User: How can a small helical binder grip a site made largely of β-strands, where valines and prolines lie among polar and charged side chains? It has to cover the nonpolar surface while compensating the polar groups that lose their water. The target is a lipocalin-like protein from Nocardiaceae, and the minibinder has 63 residues.

Target sequence: MSEPSSIIGTWFHSYEEDTDTARVYRPRGFPFPRSRGRPGFEFRQDGTYVEYDGGPDDRGRARVGQWQDLGDGRVRTVLPEADPTPHVRTVLSVDDEVLTLDGP

Starting binder: PIHLSDEERWELQVAYFNLLQYFMPPEEAGSIAARASRHLSADEFVAAAAELERAVEEKRRRQ

Predicted starting complex, target first:
């Protein structure tokens, strides 16, 4: 199994902490400020990827896809029902409290 | 014996995931597709996908 185990879990976008070059994500249960919706995603150990949109009400909608570890800190995800094109993201850092991905 | 590159195995996994969703909810399909890709040999996975494709085509014709 080559996938990084520390990325496993559910992560919600902490956009308040974003930088010019990085997007910051915090685990489930993090004390976010009140918000109407907070997008997130889940990497499951079995290869399942789930994306939670942060819709205008706080009900969350989940779309299910697949993910794989490409090595060198890169991960590939796909949500075929939304967009069959895979996306590659670079994991800049990860620990128990924070996940940071490369971003615009 | 069939050989699948890492890229080809990933593509088959995604295809298998899509086909499984004709018969089961997305989370169940995702778990099964990822496990199949991880545990089946290339020969087994290609055969499983071909059987599933036939099953999906049969289901489509009955719609």
């Amino acid at each position: 199994m080559s996938e990084p185990s520390s990325i496993i879990g559910t992560w919600f976008h902490s956009y308040e902490e974003d930088t010019d070059t990085a997007r910051v994500y915090r685990p489930r249960g993090f004390p976010f400020p009140r918000s109407r919706g907070r997008p997130g995603f889940e990497f499951r150990q079995d290869g399942t990827y789930v994306e939670y949109d942060g819709g205008p009400d706080d009900r969350g909608r989940a779309r299910v896809g697949q993910w794989q570890d490409l090595g060198d800190g890169r991960v590939r995800t796909v949500l075929p029902e939304a967009d069959p094109t895979p996306h590659v993201r670079t994991v800049l850092s990860v620990d128990d409290e924070v996940l940071t991905l490369d971003g615009p | 014996p069939i050989h699948l590159s890492d890229e080809e195995r990933w593509e088959l996994q995604v295809a298998y995931f899509n086909l499984l969703q004709y018969f089961m909810p997305p989370e169940e399909a995702g778990s099964i597709a990822a496990r199949a890709s991880r545990h089946l040999s290339a020969d087994e996975f290609v055969a499983a996908a071909a059987e599933l494709e036939r099953a999906v085509e049969e289901k489509r014709r009955r719609q």

Reply: All structures and effects on binding here come from computation, not measurement. In the starting design, binder helix 1 lays Trp10, Val14 and Phe17 across a target surface that includes Val64, Gln66, Val78 and Pro80. Helix 2 runs past the target's Asp46 and Gly47. Both helices hydrogen-bond to target Gln66, and binder Glu7 and Glu27 form salt bridges with target Arg76 and Arg44, respectively.

User: What does p.Trp10Leu do in binder helix 1?

Reply: Predicted binding is weaker. Trp10 rests against the target's Gln66, Trp67, Gln68, Arg76 and Val78, whereas the leucine design cannot be placed reliably on the target. Leucine is still hydrophobic, but its small, branched side chain probably covers this patch less well than a flat ring.

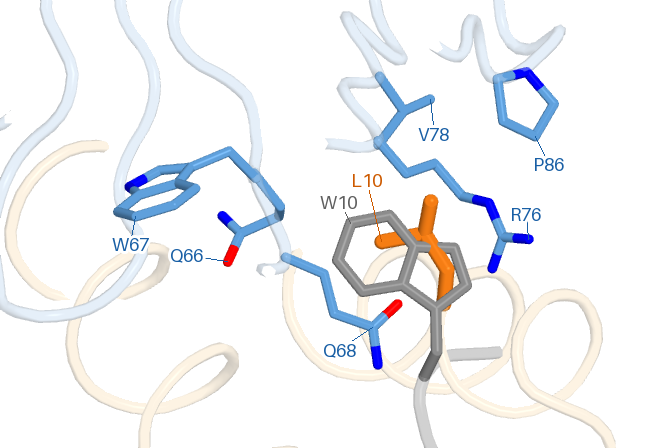
The p.Trp10Leu replacement, with the old side chain in gray, the new one in orange, and target residues including Gln66, Trp67 and Val78 in blue. Only one of the repeated predictions is pictured each time, with dashes for its possible hydrogen bonds; some don't hold up in repeat predictions, and the text doesn't count them.

User: And p.Ser31Arg, in helix 2?

Reply: This is a poorer predicted binder than the start. Ser31 hydrogen-bonds to Asp46 in a target loop. Arginine could in principle pair with that aspartate, but no dependable binding arrangement emerges, perhaps because it is too long for a gap that serine spans.

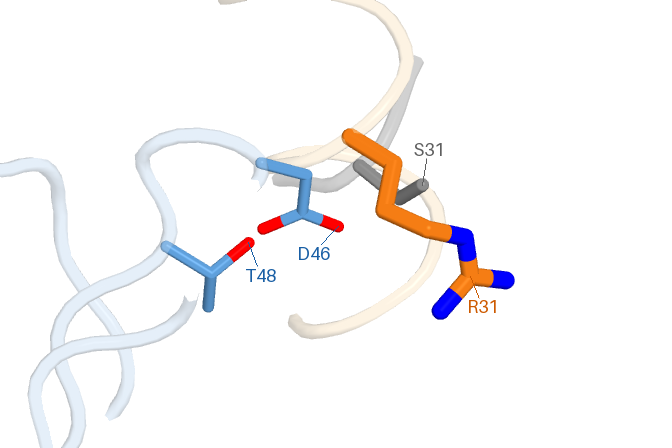
The p.Ser31Arg replacement beside target Asp46 and Thr48.

User: How does p.Ala33Tyr fare?

Reply: It is expected to reduce affinity. Ala33, in helix 2, only grazes target Gln66, and with tyrosine the binder's position becomes uncertain. The ring may not fit, though the contacts do not establish a cause.

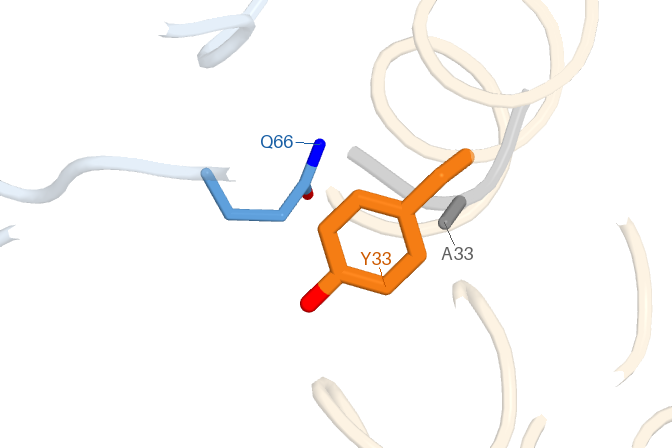
The p.Ala33Tyr variant overlaid on the earlier design's pose, near target Gln66.

User: What about p.Trp10Thr/p.Arg38Tyr?

Reply: The design is expected to be a weaker binder, so the start remains the best design so far. Threonine removes the ring that lies on the target's strands, while Arg38 in helix 2 has no lasting target contact to lose. The new complex is too uncertain to read. Losing the ring is a plausible cause, but this pair does not separate the effects.

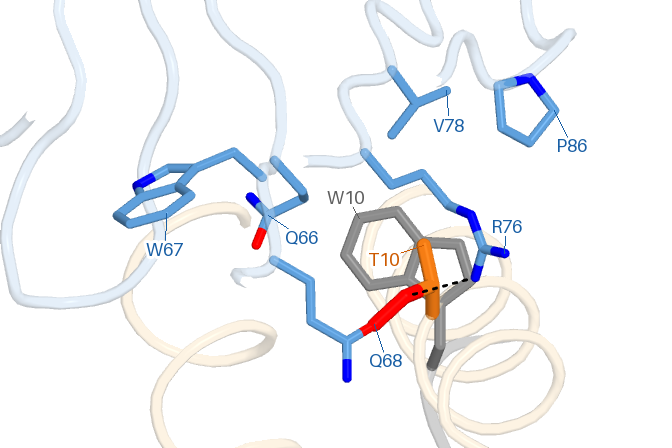
The p.Trp10Thr replacement with target Gln66, Trp67, Gln68, Arg76 and Val78.

User: What happens with p.Gly30Ala?

Reply: Predicted binding is much stronger, and this becomes the best design so far. The backbone at this helix 2 position keeps its hydrogen bond to target Gln66, and the added methyl group settles against target Thr48. It probably fills a small gap. Alanine also favors a helix more than glycine does, which may help hold the binding shape.

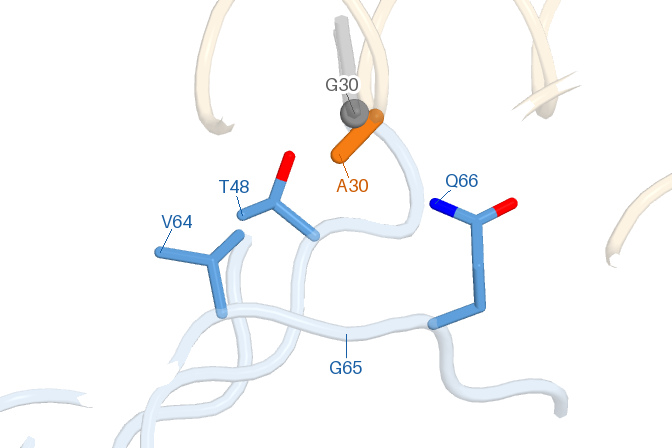
The p.Gly30Ala replacement among target Thr48, Val64, Gly65 and Gln66.

User: With Ala30 in place, what does p.Trp10Phe do?

Reply: It is expected to enhance affinity and is carried forward. Phenylalanine meets the same target residues as tryptophan: Gln66, Trp67, Gln68, Arg76 and Val78. Binder Gln13 and Val14 now also press against Gln66, although the salt bridge from binder Glu7 to Arg76 is lost. The smaller ring may let helix 1 sit closer while keeping the aromatic face that leucine and threonine lack.

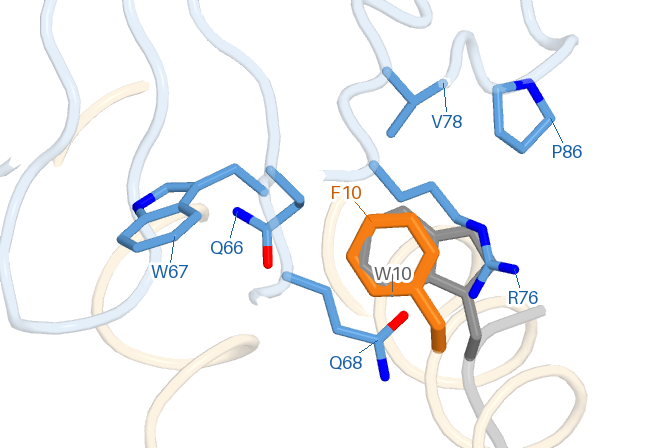
The p.Trp10Phe replacement with target Gln66, Trp67, Gln68, Arg76 and Val78.

User: What if p.Arg38Tyr is the only replacement made to that design?

Reply: The result is a poorer predicted binder, so arginine stays. In the best design so far, Arg38 hydrogen-bonds to the backbone of target Asp46, whereas tyrosine finds no consistent partner. The long, flexible arginine seems better able to reach the target's backbone.

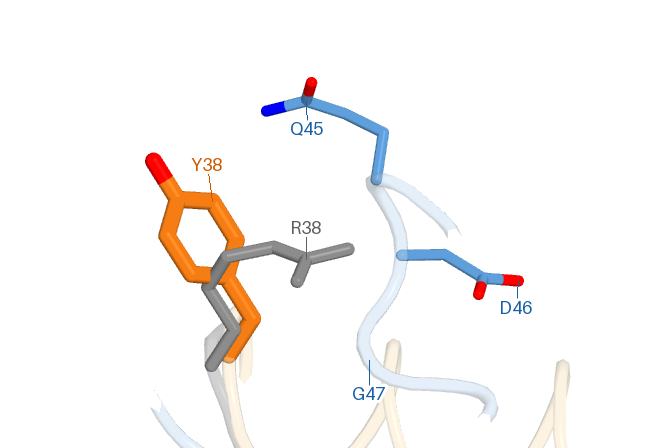
The p.Arg38Tyr replacement near target Gln45, Asp46 and Gly47.

User: How about p.Phe17Arg in helix 1?

Reply: Predicted binding is far weaker. Phe17 covers target Val64, Gly65, Gln66 and Pro80, and the arginine design has no well-defined placement. A glycine in a strand leaves flat backbone exposed, which suits a ring. Putting a charge over this largely nonpolar patch is probably costly.

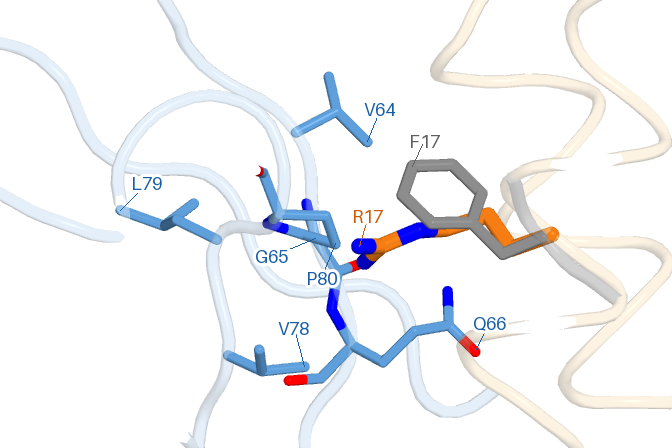
The p.Phe17Arg variant overlaid on the earlier design's pose, with target Val64, Gly65, Gln66 and Pro80.

User: And its neighbor, with p.Asn18Trp?

Reply: This is expected to be a much weaker binder. Asn18 touches target Pro80. Tryptophan keeps that contact and reaches target Glu81, while binder Arg38 gains a hydrogen bond to the backbone of target Gln45. These gains do not explain the outcome, and they show that added contacts need not improve a design.

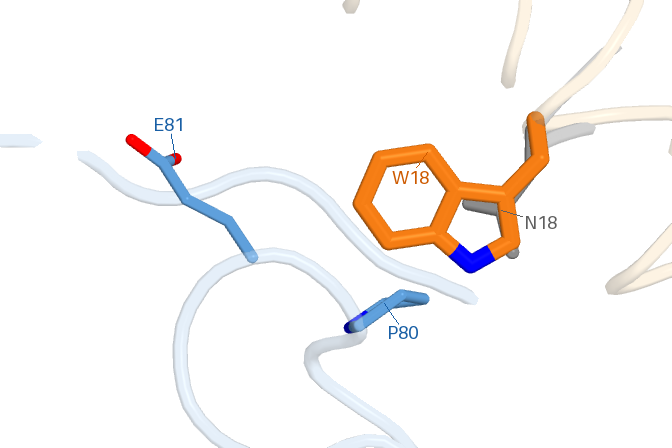
The p.Asn18Trp replacement beside target Pro80 and Glu81.

User: What does p.Ala34Ser do in helix 2?

Reply: It is expected to reduce affinity sharply. Ala34 lies against target Gly47, and serine keeps that contact while adding a hydrogen bond to the backbone of target Asp46. If space is tight here, that bond may not repay the cost of fitting in a hydroxyl and stripping away its water.

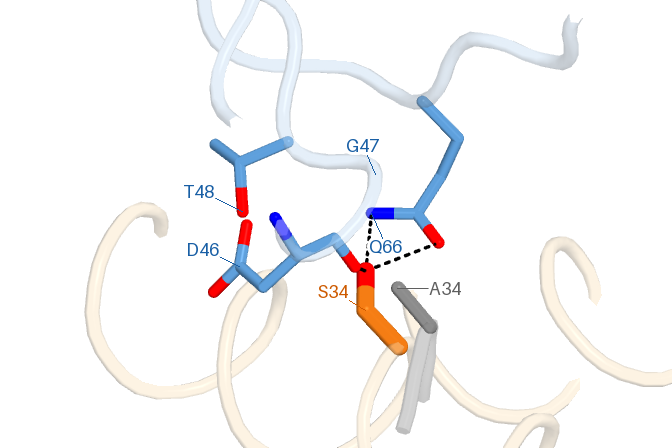
The p.Ala34Ser replacement with target Asp46, Gly47, Thr48 and Gln66.

User: How does p.Asp6Gln/p.Ala34Gly compare?

Reply: It is a far better predicted binder, and both replacements join Phe10 and Ala30 in the best design so far. In helix 1, Asp6 hardly reaches target Gln68. Gln6 hydrogen-bonds to it through its own backbone, and also lies against target Leu70 and bonds to that residue's backbone. In helix 2, Gly34 trades alanine's contact with Gly47 for a backbone hydrogen bond to target Gln66.

Elsewhere, binder Gln13 gains a hydrogen bond to the backbone of target Trp67, and binder Arg35 rests on target Asp46, their backbones hydrogen-bonded. Binder Asn18 leaves Pro80. Glutamine may extend the interface while glycine lets helix 2 come closer, but neither can be credited alone.

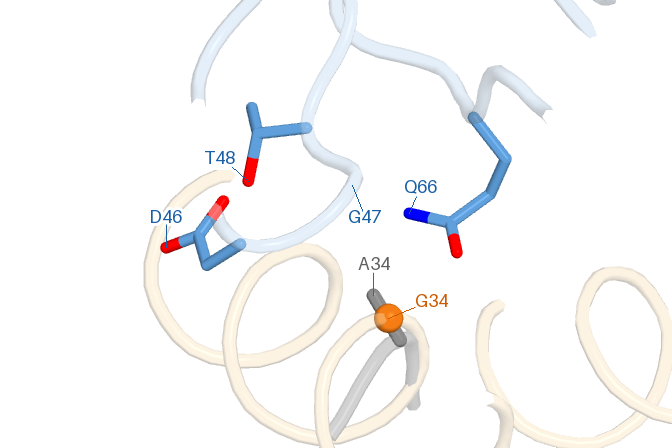
The p.Ala34Gly replacement with target Asp46, Gly47, Thr48 and Gln66.

User: From there, what does p.Val14Lys do?

Reply: Predicted binding is about the same, and valine is retained. Val14, in helix 1, contacts target Gln66 and Val78. Lysine gives up Gln66, lies along Val78 and Pro80, and hydrogen-bonds to the backbone of target Pro84, while binder Phe10 picks up target Thr77. Lysine's hydrocarbon stem plausibly stands in for valine, leaving its charged tip near the edge.

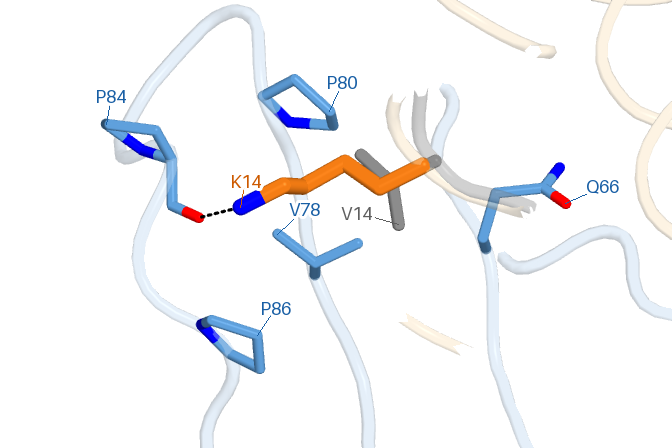
The p.Val14Lys replacement among target Gln66, Val78, Pro80 and Pro84.

User: What about p.Gly34His?

Reply: The design is expected to be a far weaker binder. With glycine, the backbone bonds to target Gln66; with histidine, no trustworthy docked arrangement appears. The ring probably needs more room than exists between helix 2 and the target.

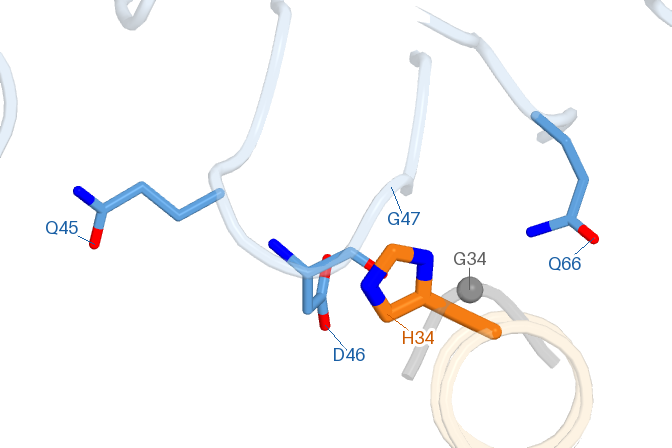
The p.Gly34His replacement near target Gln45, Asp46, Gly47 and Gln66.

User: And p.Gly34Asn?

Reply: Predicted binding is much weaker here too. Asparagine touches target Asp46 and Gly47 and bonds to the Asp46 backbone, but glycine's bond to Gln66 is gone. Binder Asn18 regains Pro80, while binder Gln6 loses its hold on Gln68 and Leu70. A side chain here may shift the whole binder, and a shortage of space would also fit the serine and histidine results.

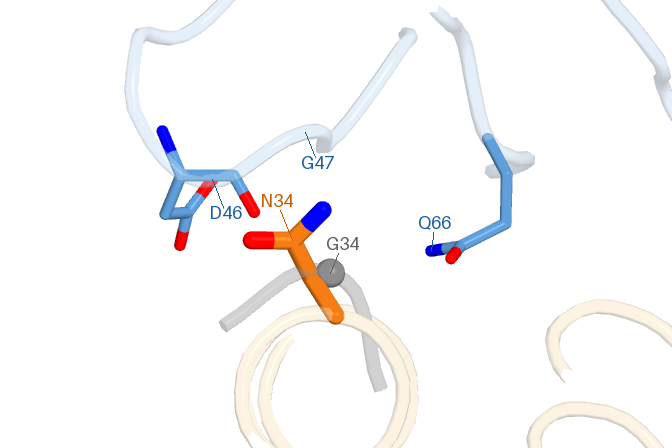
The p.Gly34Asn replacement beside target Asp46, Gly47 and Gln66.

User: What happens with p.Phe10Tyr/p.Ala33Ser?

Reply: Together they are expected to reduce affinity greatly. Phe10 sits among target Gln66, Trp67, Gln68, Arg76, Val78 and Pro86, while Ala33 just brushes Gln66. Each replacement adds a hydroxyl, and the binder's placement becomes doubtful. Burying either group without a partner could be costly, but the responsibility cannot be assigned.

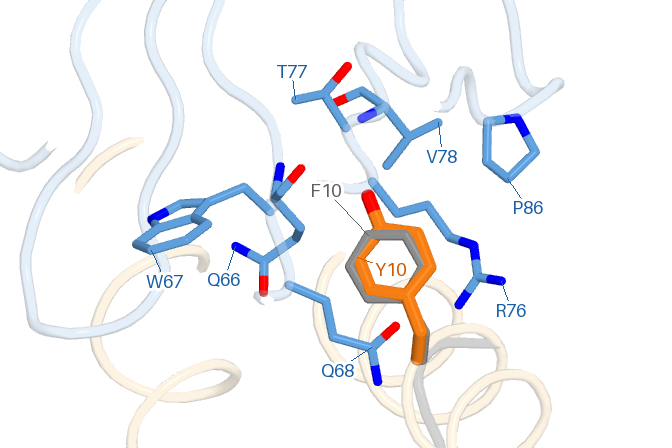
The p.Phe10Tyr replacement overlaid on the earlier design's pose, with target residues including Trp67, Arg76, Val78 and Pro86.

User: How does p.Gln13Ile fare?

Reply: It makes a much poorer predicted binder. Gln13, in helix 1, lies against target Gln66 and hydrogen-bonds to it and to the backbone of Trp67. Isoleucine still touches Gln66, but its side chain cannot form those bonds. On helix 2, Gly34 also loses its bond to Gln66 and Arg35 parts from Asp46, suggesting that Gln13 helps position both helices.

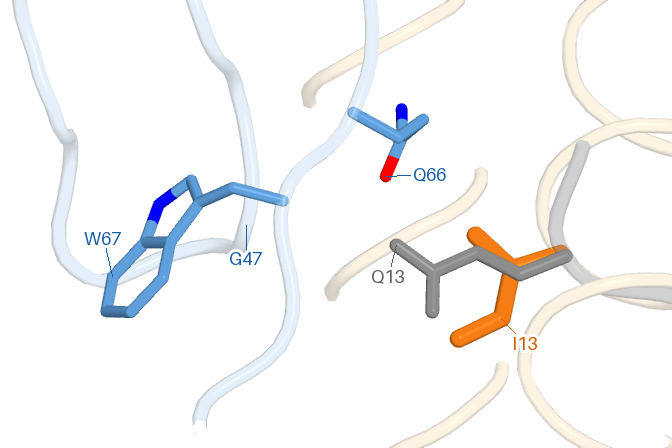
The p.Gln13Ile replacement with target Gly47, Gln66 and Trp67.

User: Which design is best overall?

Reply: The one carrying p.Asp6Gln/p.Trp10Phe/p.Gly30Ala/p.Ala34Gly. It is expected to be a much stronger binder than the start, and its interface is predicted with confidence.

Its sequence: PIHLSQEERFELQVAYFNLLQYFMPPEEAASIAGRASRHLSADEFVAAAAELERAVEEKRRRQ

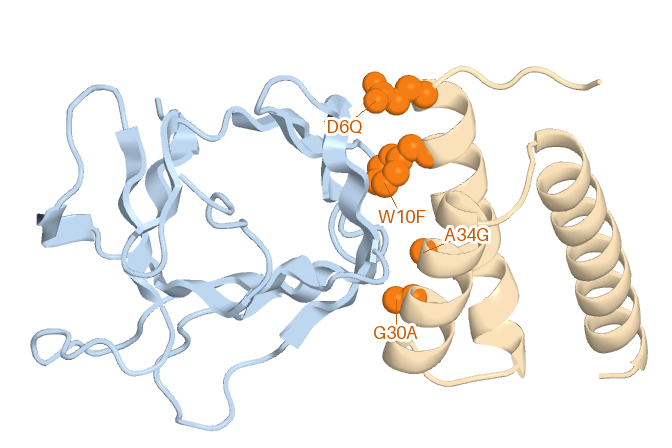
The whole final complex, with the target in pale blue, the binder in pale orange, and side chains that differ from the start as orange spheres.

User: What does this target want from a binder?

Reply: The predictions favor two helices fitted closely around target Gln66. On binder helix 1, that means aromatic rings at positions 10 and 17, with phenylalanine preferred to tryptophan at 10, and a hydrogen-bonding glutamine at 13. Position 14 accepts valine or lysine. On helix 2, they favor small residues: alanine at 30 against target Thr48, serine at 31 for target Asp46, and glycine at 34, followed by Arg35 and Arg38 next to Asp46. Gly34 is supported as an improvement on alanine only together with Gln6, which reaches target Leu70.

They argue against losing either ring, making position 13 nonpolar, or placing tryptophan at 18 or tyrosine at 38. They also disfavor bulky residues at 31 and 33, and even a small polar side chain at 34, where room for the helix seems to matter more than a side-chain hydrogen bond.